The starting design is a 76-residue minibinder directed at a D-alanine–D-alanine ligase family protein from Rathayibacter.

Target sequence: MLIEQFVVGTEVAVGVLDLGDGPFALPPVEIEPVEGRYTFEARYNAGETRFYTPARLADEVLAEVSRVAVAVHEVLGLRHLSRIDFIVDAAGQPWFFDANVLPGMTETSTVPQAIEASGRYLGDVYSNLARLAATH

Starting binder: GLLKEHYVYDPDSGNTLNKITLERIEEDGQTYFEVSLQIPDPDDPDIYYDKQSFVFEDYKIAERKFDRLIRIQENR

Co-folded model of the target and the binder:
């Protein structure tokens, strides 16, 4: 959180999924807050958050943030699913600030959006994750 | 341009609680598909604001999100 206060850029969440054959990055999700935070503007621009899946970054930046996300997942010894959070600055440099091993899976959560954008069905992924968890 | 929309109504009053839209948008020469959950203006029920929106590059992905939001809103 403190890192966000000192780094200006695009907030990006990267789901890292491992269904038994090694971890891989899902499409990075951009999180854009909506300007309608003031009372008057809230009446005309009442959205809380706008998500872009994939993030609106150059392909080489998307590849680099994805590579770093997988590396963080592996270095931390995480398994099956994580969400790795970044600020990507104007130069395209990813700044890691959080890793979440129990990411939210609600309508506003980033990981389900990334799973769908990768061409996968949520139910299939959830079933595989449940099977992997049951084998322990 | 608006491609699909779905209104959710209060069963007791018949008033609109929210709506879900699927729109094709152009941004910097690129086509995107935006799924929005919108709420009516408390002072003008003909005006809607985005509560949350989700933008994808692929239509079929956006359409699945649209359908999922409808199921969630109708079952809550």
């Amino acid at each position: 959180m403190l890192i966000e206060q000192f780094v200006v850029g695009t907030e990006v969440a990267v789901g890292v999924l491992d269904l038994g054959d090694g971890p891989f990055a899902l499409p990075p999700v951009e999180i854009e807050p909506v300007e309608g935070r003031y009372t008057f503007e809230a009446r005309y621009n009442a959205g809380e958050t706008r998500f872009y899946t994939p993030a609106r970054l150059a392909d080489e930046v998307l590849a680099e943030v994805s590579r770093v996300a997988v590396a963080v997942h592996e270095v931390l010894g995480l398994r099956h699913l994580s969400r790795i959070d970044f600020i990507v600055d104007a130069a395209g440099q990813p700044w890691f600030f959080d890793a979440n091993v129990l990411p939210g899976m609600t309508e506003t959560s980033t990981v389900p959006q990334a799973i769908e954008a990768s061409g996968r069905y949520l139910g299939d992924v959830y079933s595989n994750l449940a099977r992997l968890a049951a084998t322990h | 341009g608006l491609l699909k929309e779905h209104y959710v109504y209060d069963p007791d009053s018949g008033n609109t609680l929210n709506k879900i839209t699927l729109e094709r948008i152009e941004e910097d020469g690129q086509t995107y598909f935006e799924v929005s959950l919108q709420i009516p203006d408390p002072d003008d029920p003909d005006i809607y604001y985005d509560k949350q929106s989700f933008v994808f590059e692929d239509y079929k992905i956006a359409e699945r999100k649209f359908d999922r939001l409808i199921r969630i809103q109708e079952n809550r």

The binder's fourth strand pairs with a target strand, with S53 and V55 making backbone hydrogen bonds to the target's T49, F51 and T53. Binder F54 rests against target F51, E107, T108 and Q113. The binder's helix lies alongside, with I61 against target E116 and A117, and R68 forming a salt bridge to E116.

Every structure and binding effect here is computed rather than measured. Each variant is compared with its parent, the best design so far, and mutations always refer to the binder.

## Variant 1

What do E57S and R68H do to complex formation? It is predicted to be strongly disfavoured, so the parent stays. In the parent, E57 lies against target P54, while R68 reaches target E116 and L122. A shorter, mostly neutral histidine may be unable to keep the salt bridge, but the variant has no reliable pose to inspect.

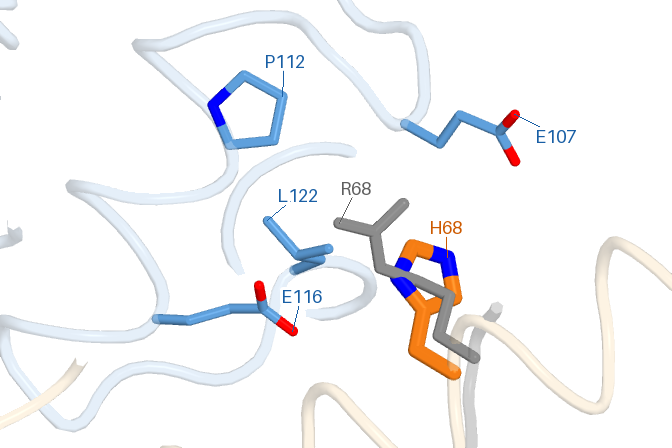
R68H near target E107, P112, E116 and L122, with the old side chain gray, the new one orange and target residues blue. Dashes in these pictures mark polar contacts in a single prediction; only those that persist from model to model count as bonds in the text.

## Variant 2

Would a variant with D50Y, I61Y and R68K outcompete the parent? No, it is predicted to lose heavily, and no convincing complex emerges. D50 only grazes target E48 in the parent. Tyrosine could crowd the space I61 fills beside target E116 and A117, and lysine lacks R68's broad hydrogen-bonding head, but the effects cannot be separated.

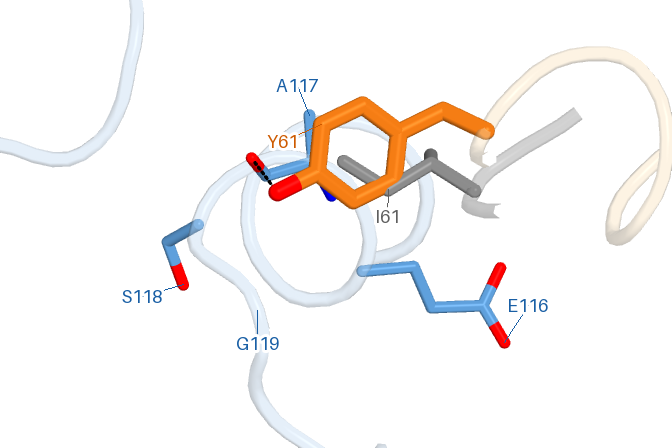
I61Y beside target E116, A117, S118 and G119.

## Variant 3

Do D50N and Q73K bring about stronger binding? Yes, stronger binding is predicted, and this becomes the parent. Two marginal contacts firm up: N50 hydrogen-bonds to target E48, and K73 forms a salt bridge with target E107. Removing a negative charge near one glutamate and adding a positive charge near another may both help.

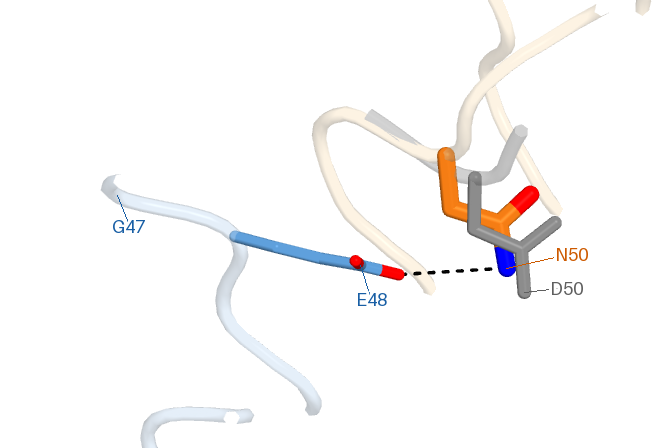
D50N beside target G47 and E48.

## Variant 4

Would I regret ordering F54V with R64L? Probably: predicted binding is far worse, with no dependable pose. Valine cannot match F54's reach across target F51, T108 and Q113. Since R64 only brushes target E116 and Y121, losing the ring is the likelier cause, though that is an inference.

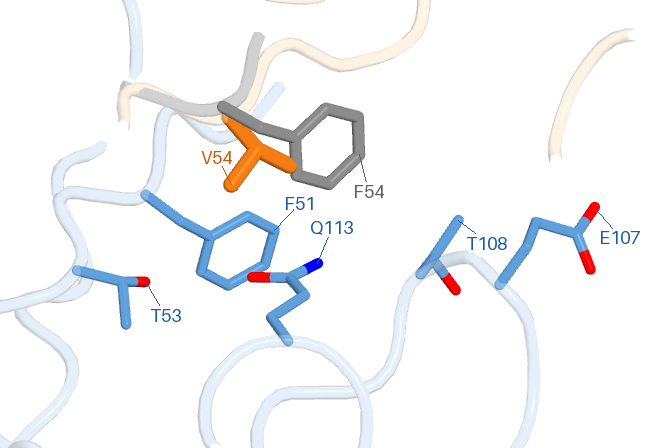
F54V among target F51, T53, E107, T108 and Q113.

## Variant 5

How does binding shift, if at all, with Y49I, V55T and K65R? It is predicted to stay about level, so the parent remains. T55 keeps valine's backbone bonds and its contact with target Y52, but leaves R50. R65 adds a salt bridge to target E116, while binder E27 loses its hold on R50 and Y52, so gains and losses may cancel. Neither residue at position 49 makes a lasting contact.

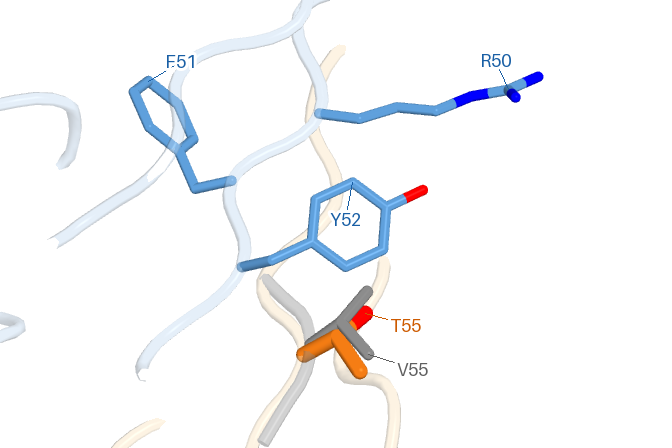
V55T beside target R50, F51 and Y52.

## Variant 6

What happens to complex formation with K51L and K65Q? It is predicted to be essentially unaffected, and neither mutation is kept. Position 51 binds target T49 through its backbone, which leucine preserves. Q65 gives up lysine's hydrogen bond to the target E107 backbone, and binder R68 trades target E116 for the backbone of M105 and T106.

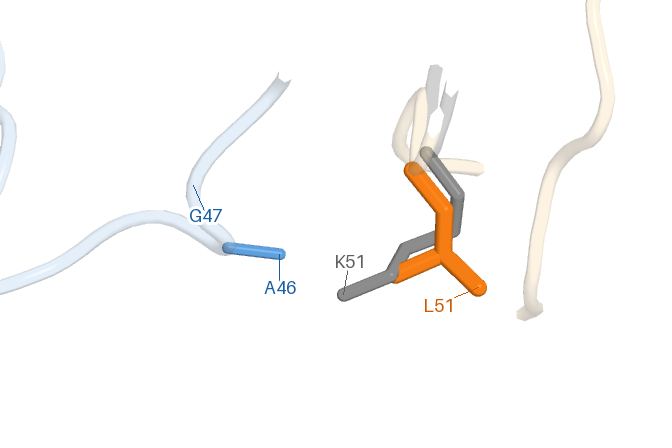
K51L near target A46 and G47.

## Variant 7

Would I25V with F56Y outcompete the parent? Plausibly not; they are modelled as evenly matched, and the parent stays. Y56 keeps an aromatic ring against target T53 and also reaches A117. V25 loses a faint contact with target R50, as binder E27 and V55 also let go of that arginine.

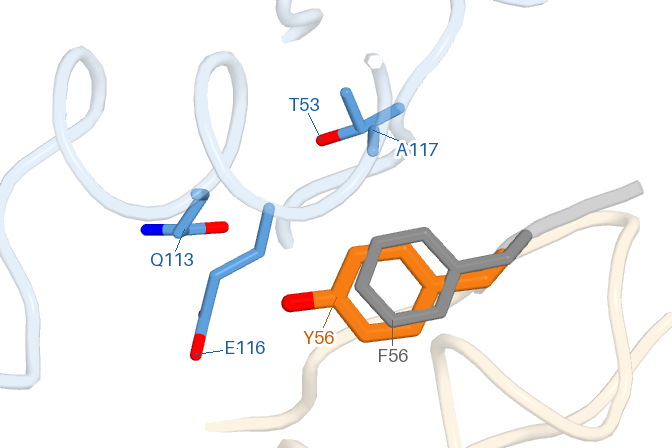
F56Y among target T53, Q113, E116 and A117.

## Variant 8

Do Y32K and Y49H strengthen binding? Yes, according to the prediction, and both carry forward. K32 only skims target Y52 and R56, and H49, like the tyrosine it replaces, has no persistent partner here. Binder S53 gains a hydrogen bond to target R50 while E27 and V55 lose contact with it. These contacts do not clearly explain the gain.

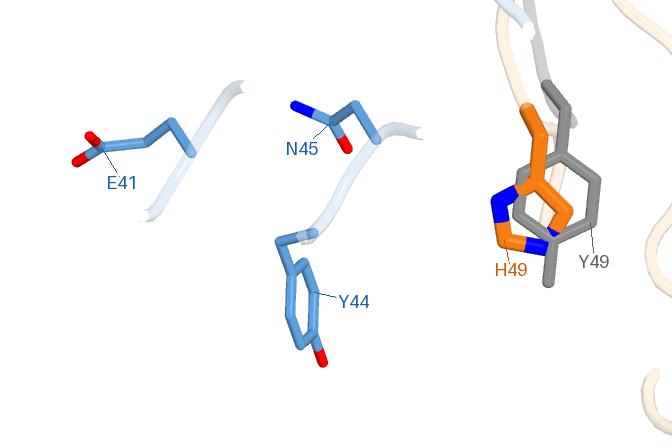
Y49H near target E41, Y44 and N45.

## Variant 9

Is the combination of S53N, F56V and R68D an order I'd regret? Very likely, as predicted binding falls sharply. N53 keeps the strand pairing but loses serine's hydrogen bonds to target E48 and R50, and V56 hardly reaches target T53. D68 replaces a salt bridge with a negative charge near target E107 and E116, which probably repel it.

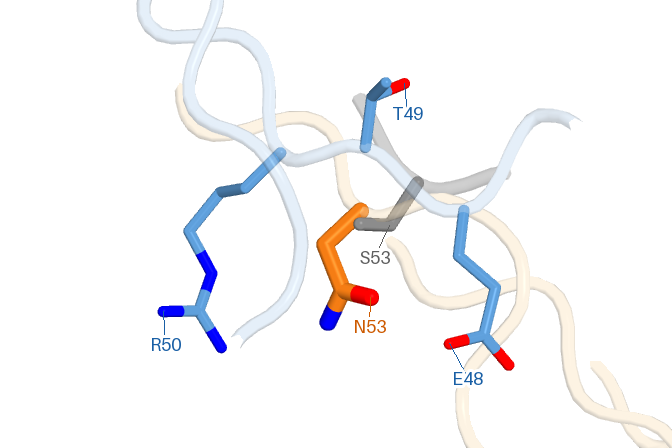
S53N beside target E48, T49 and R50.

## Variant 10

Which way does binding move with I61V and K65Q? Predicted binding shifts upward, giving a new parent. V61 still meets target E116 and A117, while Q65 loses the bond to the E107 backbone. Binder R64 now rests on target E116, R68 bonds to the T106 backbone, and F54 moves from T108 to E107. K65Q brought no gain in variant 6, so the smaller valine may help the helix settle, though it is never tested alone.

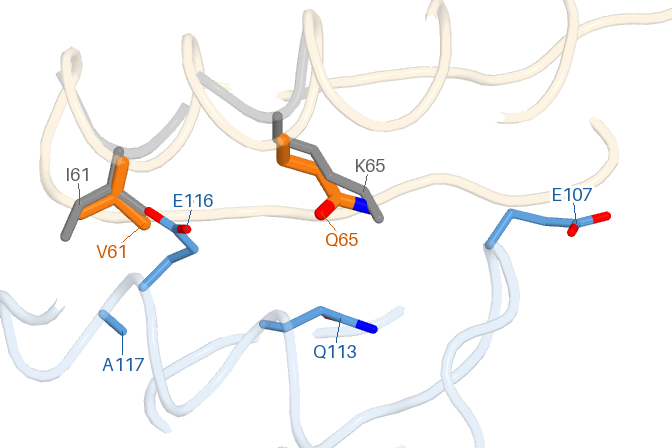
I61V and K65Q facing target E107, Q113, E116 and A117.

## Variant 11

How do E34K and V55A affect complex formation? It is predicted to be heavily disfavoured, and the binder finds no trustworthy placement. E34 sits near target E48 but forms a salt bridge with R50, which lysine would turn into repulsion. Alanine also removes most of V55's surface against target Y52. Either could be responsible.

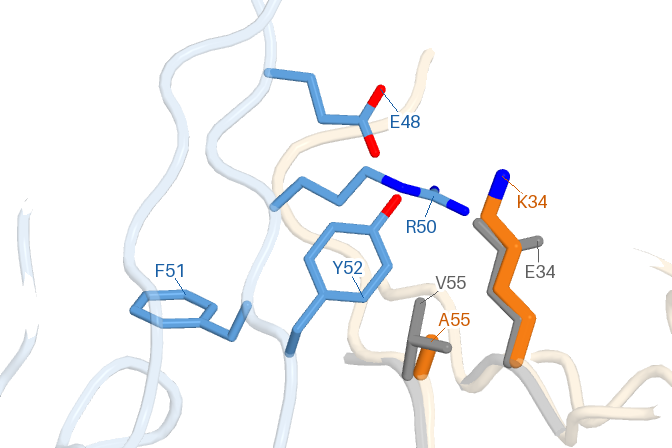
V55A and E34K near target E48, R50, F51 and Y52, with the variant laid onto the parent's pose.

## Variant 12

Would a variant carrying L37F, R64Y and R68Y outcompete the parent? No, it is expected to lose by a wide margin. F37 loses leucine's contact with target E107. Both tyrosines reach target L122, but R64's salt bridge to E116 and R68's bonds to the M105 and T106 backbone disappear. Aromatic contact seems a poor substitute for these polar links.

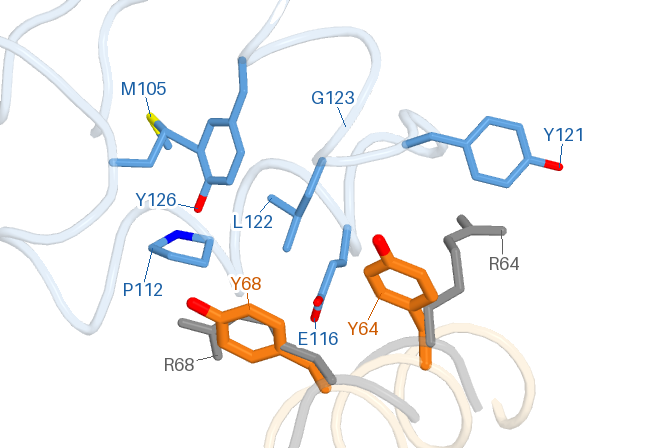
R68Y and R64Y near target M105, P112, E116, Y121 and L122.

## Variant 13

Does pairing I25V with R68S give stronger binding? No, predicted binding weakens. S68 hydrogen-bonds to target E107 but loses arginine's contacts with M105, T106 and P112. V25 again drops a faint contact with target R50. Because I25V was tolerated in variant 7, the missing arginine is the likelier cause.

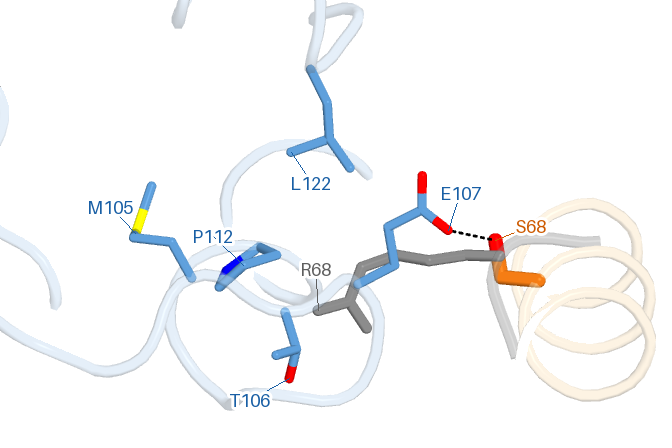
R68S near target M105, T106, E107 and P112.

## Variant 14

Would I regret ordering E34F, S53G and L69I together? Not really; predicted binding is about unchanged, and the parent stays. F34 lies against target R50, giving up the salt bridge but also the like charge beside E48. G53 keeps only its backbone bonds, and I69 eases away from target E107. A new salt bridge from binder E27 to target R56 may help compensate.

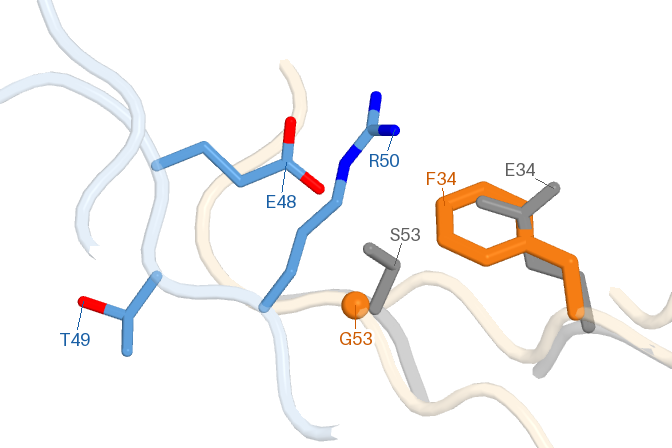
S53G and E34F beside target E48, T49 and R50.

## Variant 15

How does binding respond to F56W and E57K? It shifts downward in the prediction, so both are dropped. W56 still touches target T53 and Q113, and K57 still touches P54. Elsewhere, amid a few gains, binder R64 and R68 lose close contact with target E116 and P112, respectively. The larger ring may nudge the helix, but the cause is unclear.

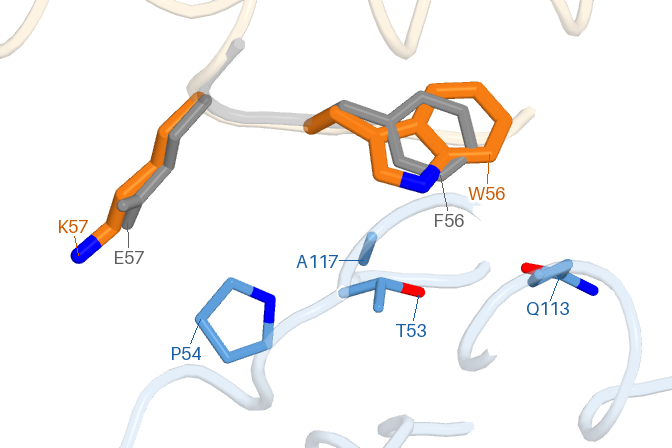
F56W and E57K near target T53, P54, Q113 and A117.

## Variant 16

What do D58T, L69V and R76Q do to complex formation? It is predicted to be favoured, and all three are kept. Positions 58 and 76 have no stable target contact before or after. V69 draws back from target E107, while binder Q65 gains a hydrogen bond to that residue's backbone. Variant 14 gains the same bond without improving, so the contacts offer no full explanation.

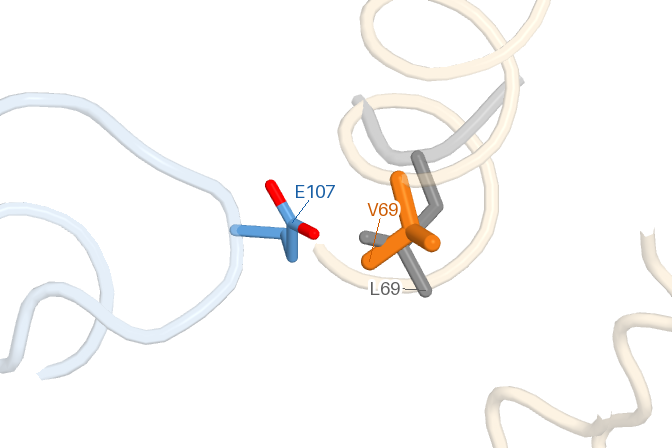
L69V beside target E107.

## The resulting design

Variant 16 is the best overall, with a confidently modelled interface and far better predicted binding than the start. It carries Y32K, Y49H, D50N, D58T, I61V, K65Q, L69V, Q73K and R76Q.

Final sequence: GLLKEHYVYDPDSGNTLNKITLERIEEDGQTKFEVSLQIPDPDDPDIYHNKQSFVFETYKVAERQFDRVIRIKENQ

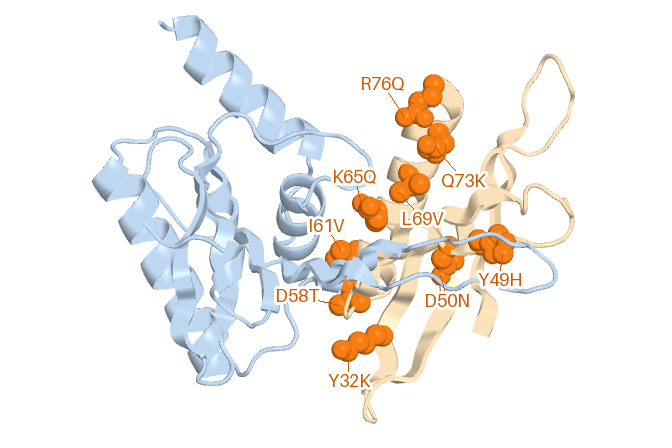
The final complex, with the target pale blue, the binder pale orange and side chains that differ from the start as orange spheres.

## What this target wants

The predictions favour a binder strand paired with target T49, F51 and T53 through positions 51, 53 and 55. They favour phenylalanine at 54, a branched side chain such as valine or threonine at 55, and phenylalanine or tyrosine at 56. Beside target E48, the preferred design has neutral N50 and small S53.

On the helix, they favour compact residues at 61 and 69, and positive charge facing the acidic surface: R64 to target E116, K73 to E107, and R68 to the backbone of M105 and T106. Every variant replacing R68 fares worse.

They argue against shrinking 54 or 55, placing bulky aromatics at 61, 64 or 68, and putting an acid at 68 or lysine at 34, near like charges on the target. Since the mutations all come in groups, each of these preferences remains an inference.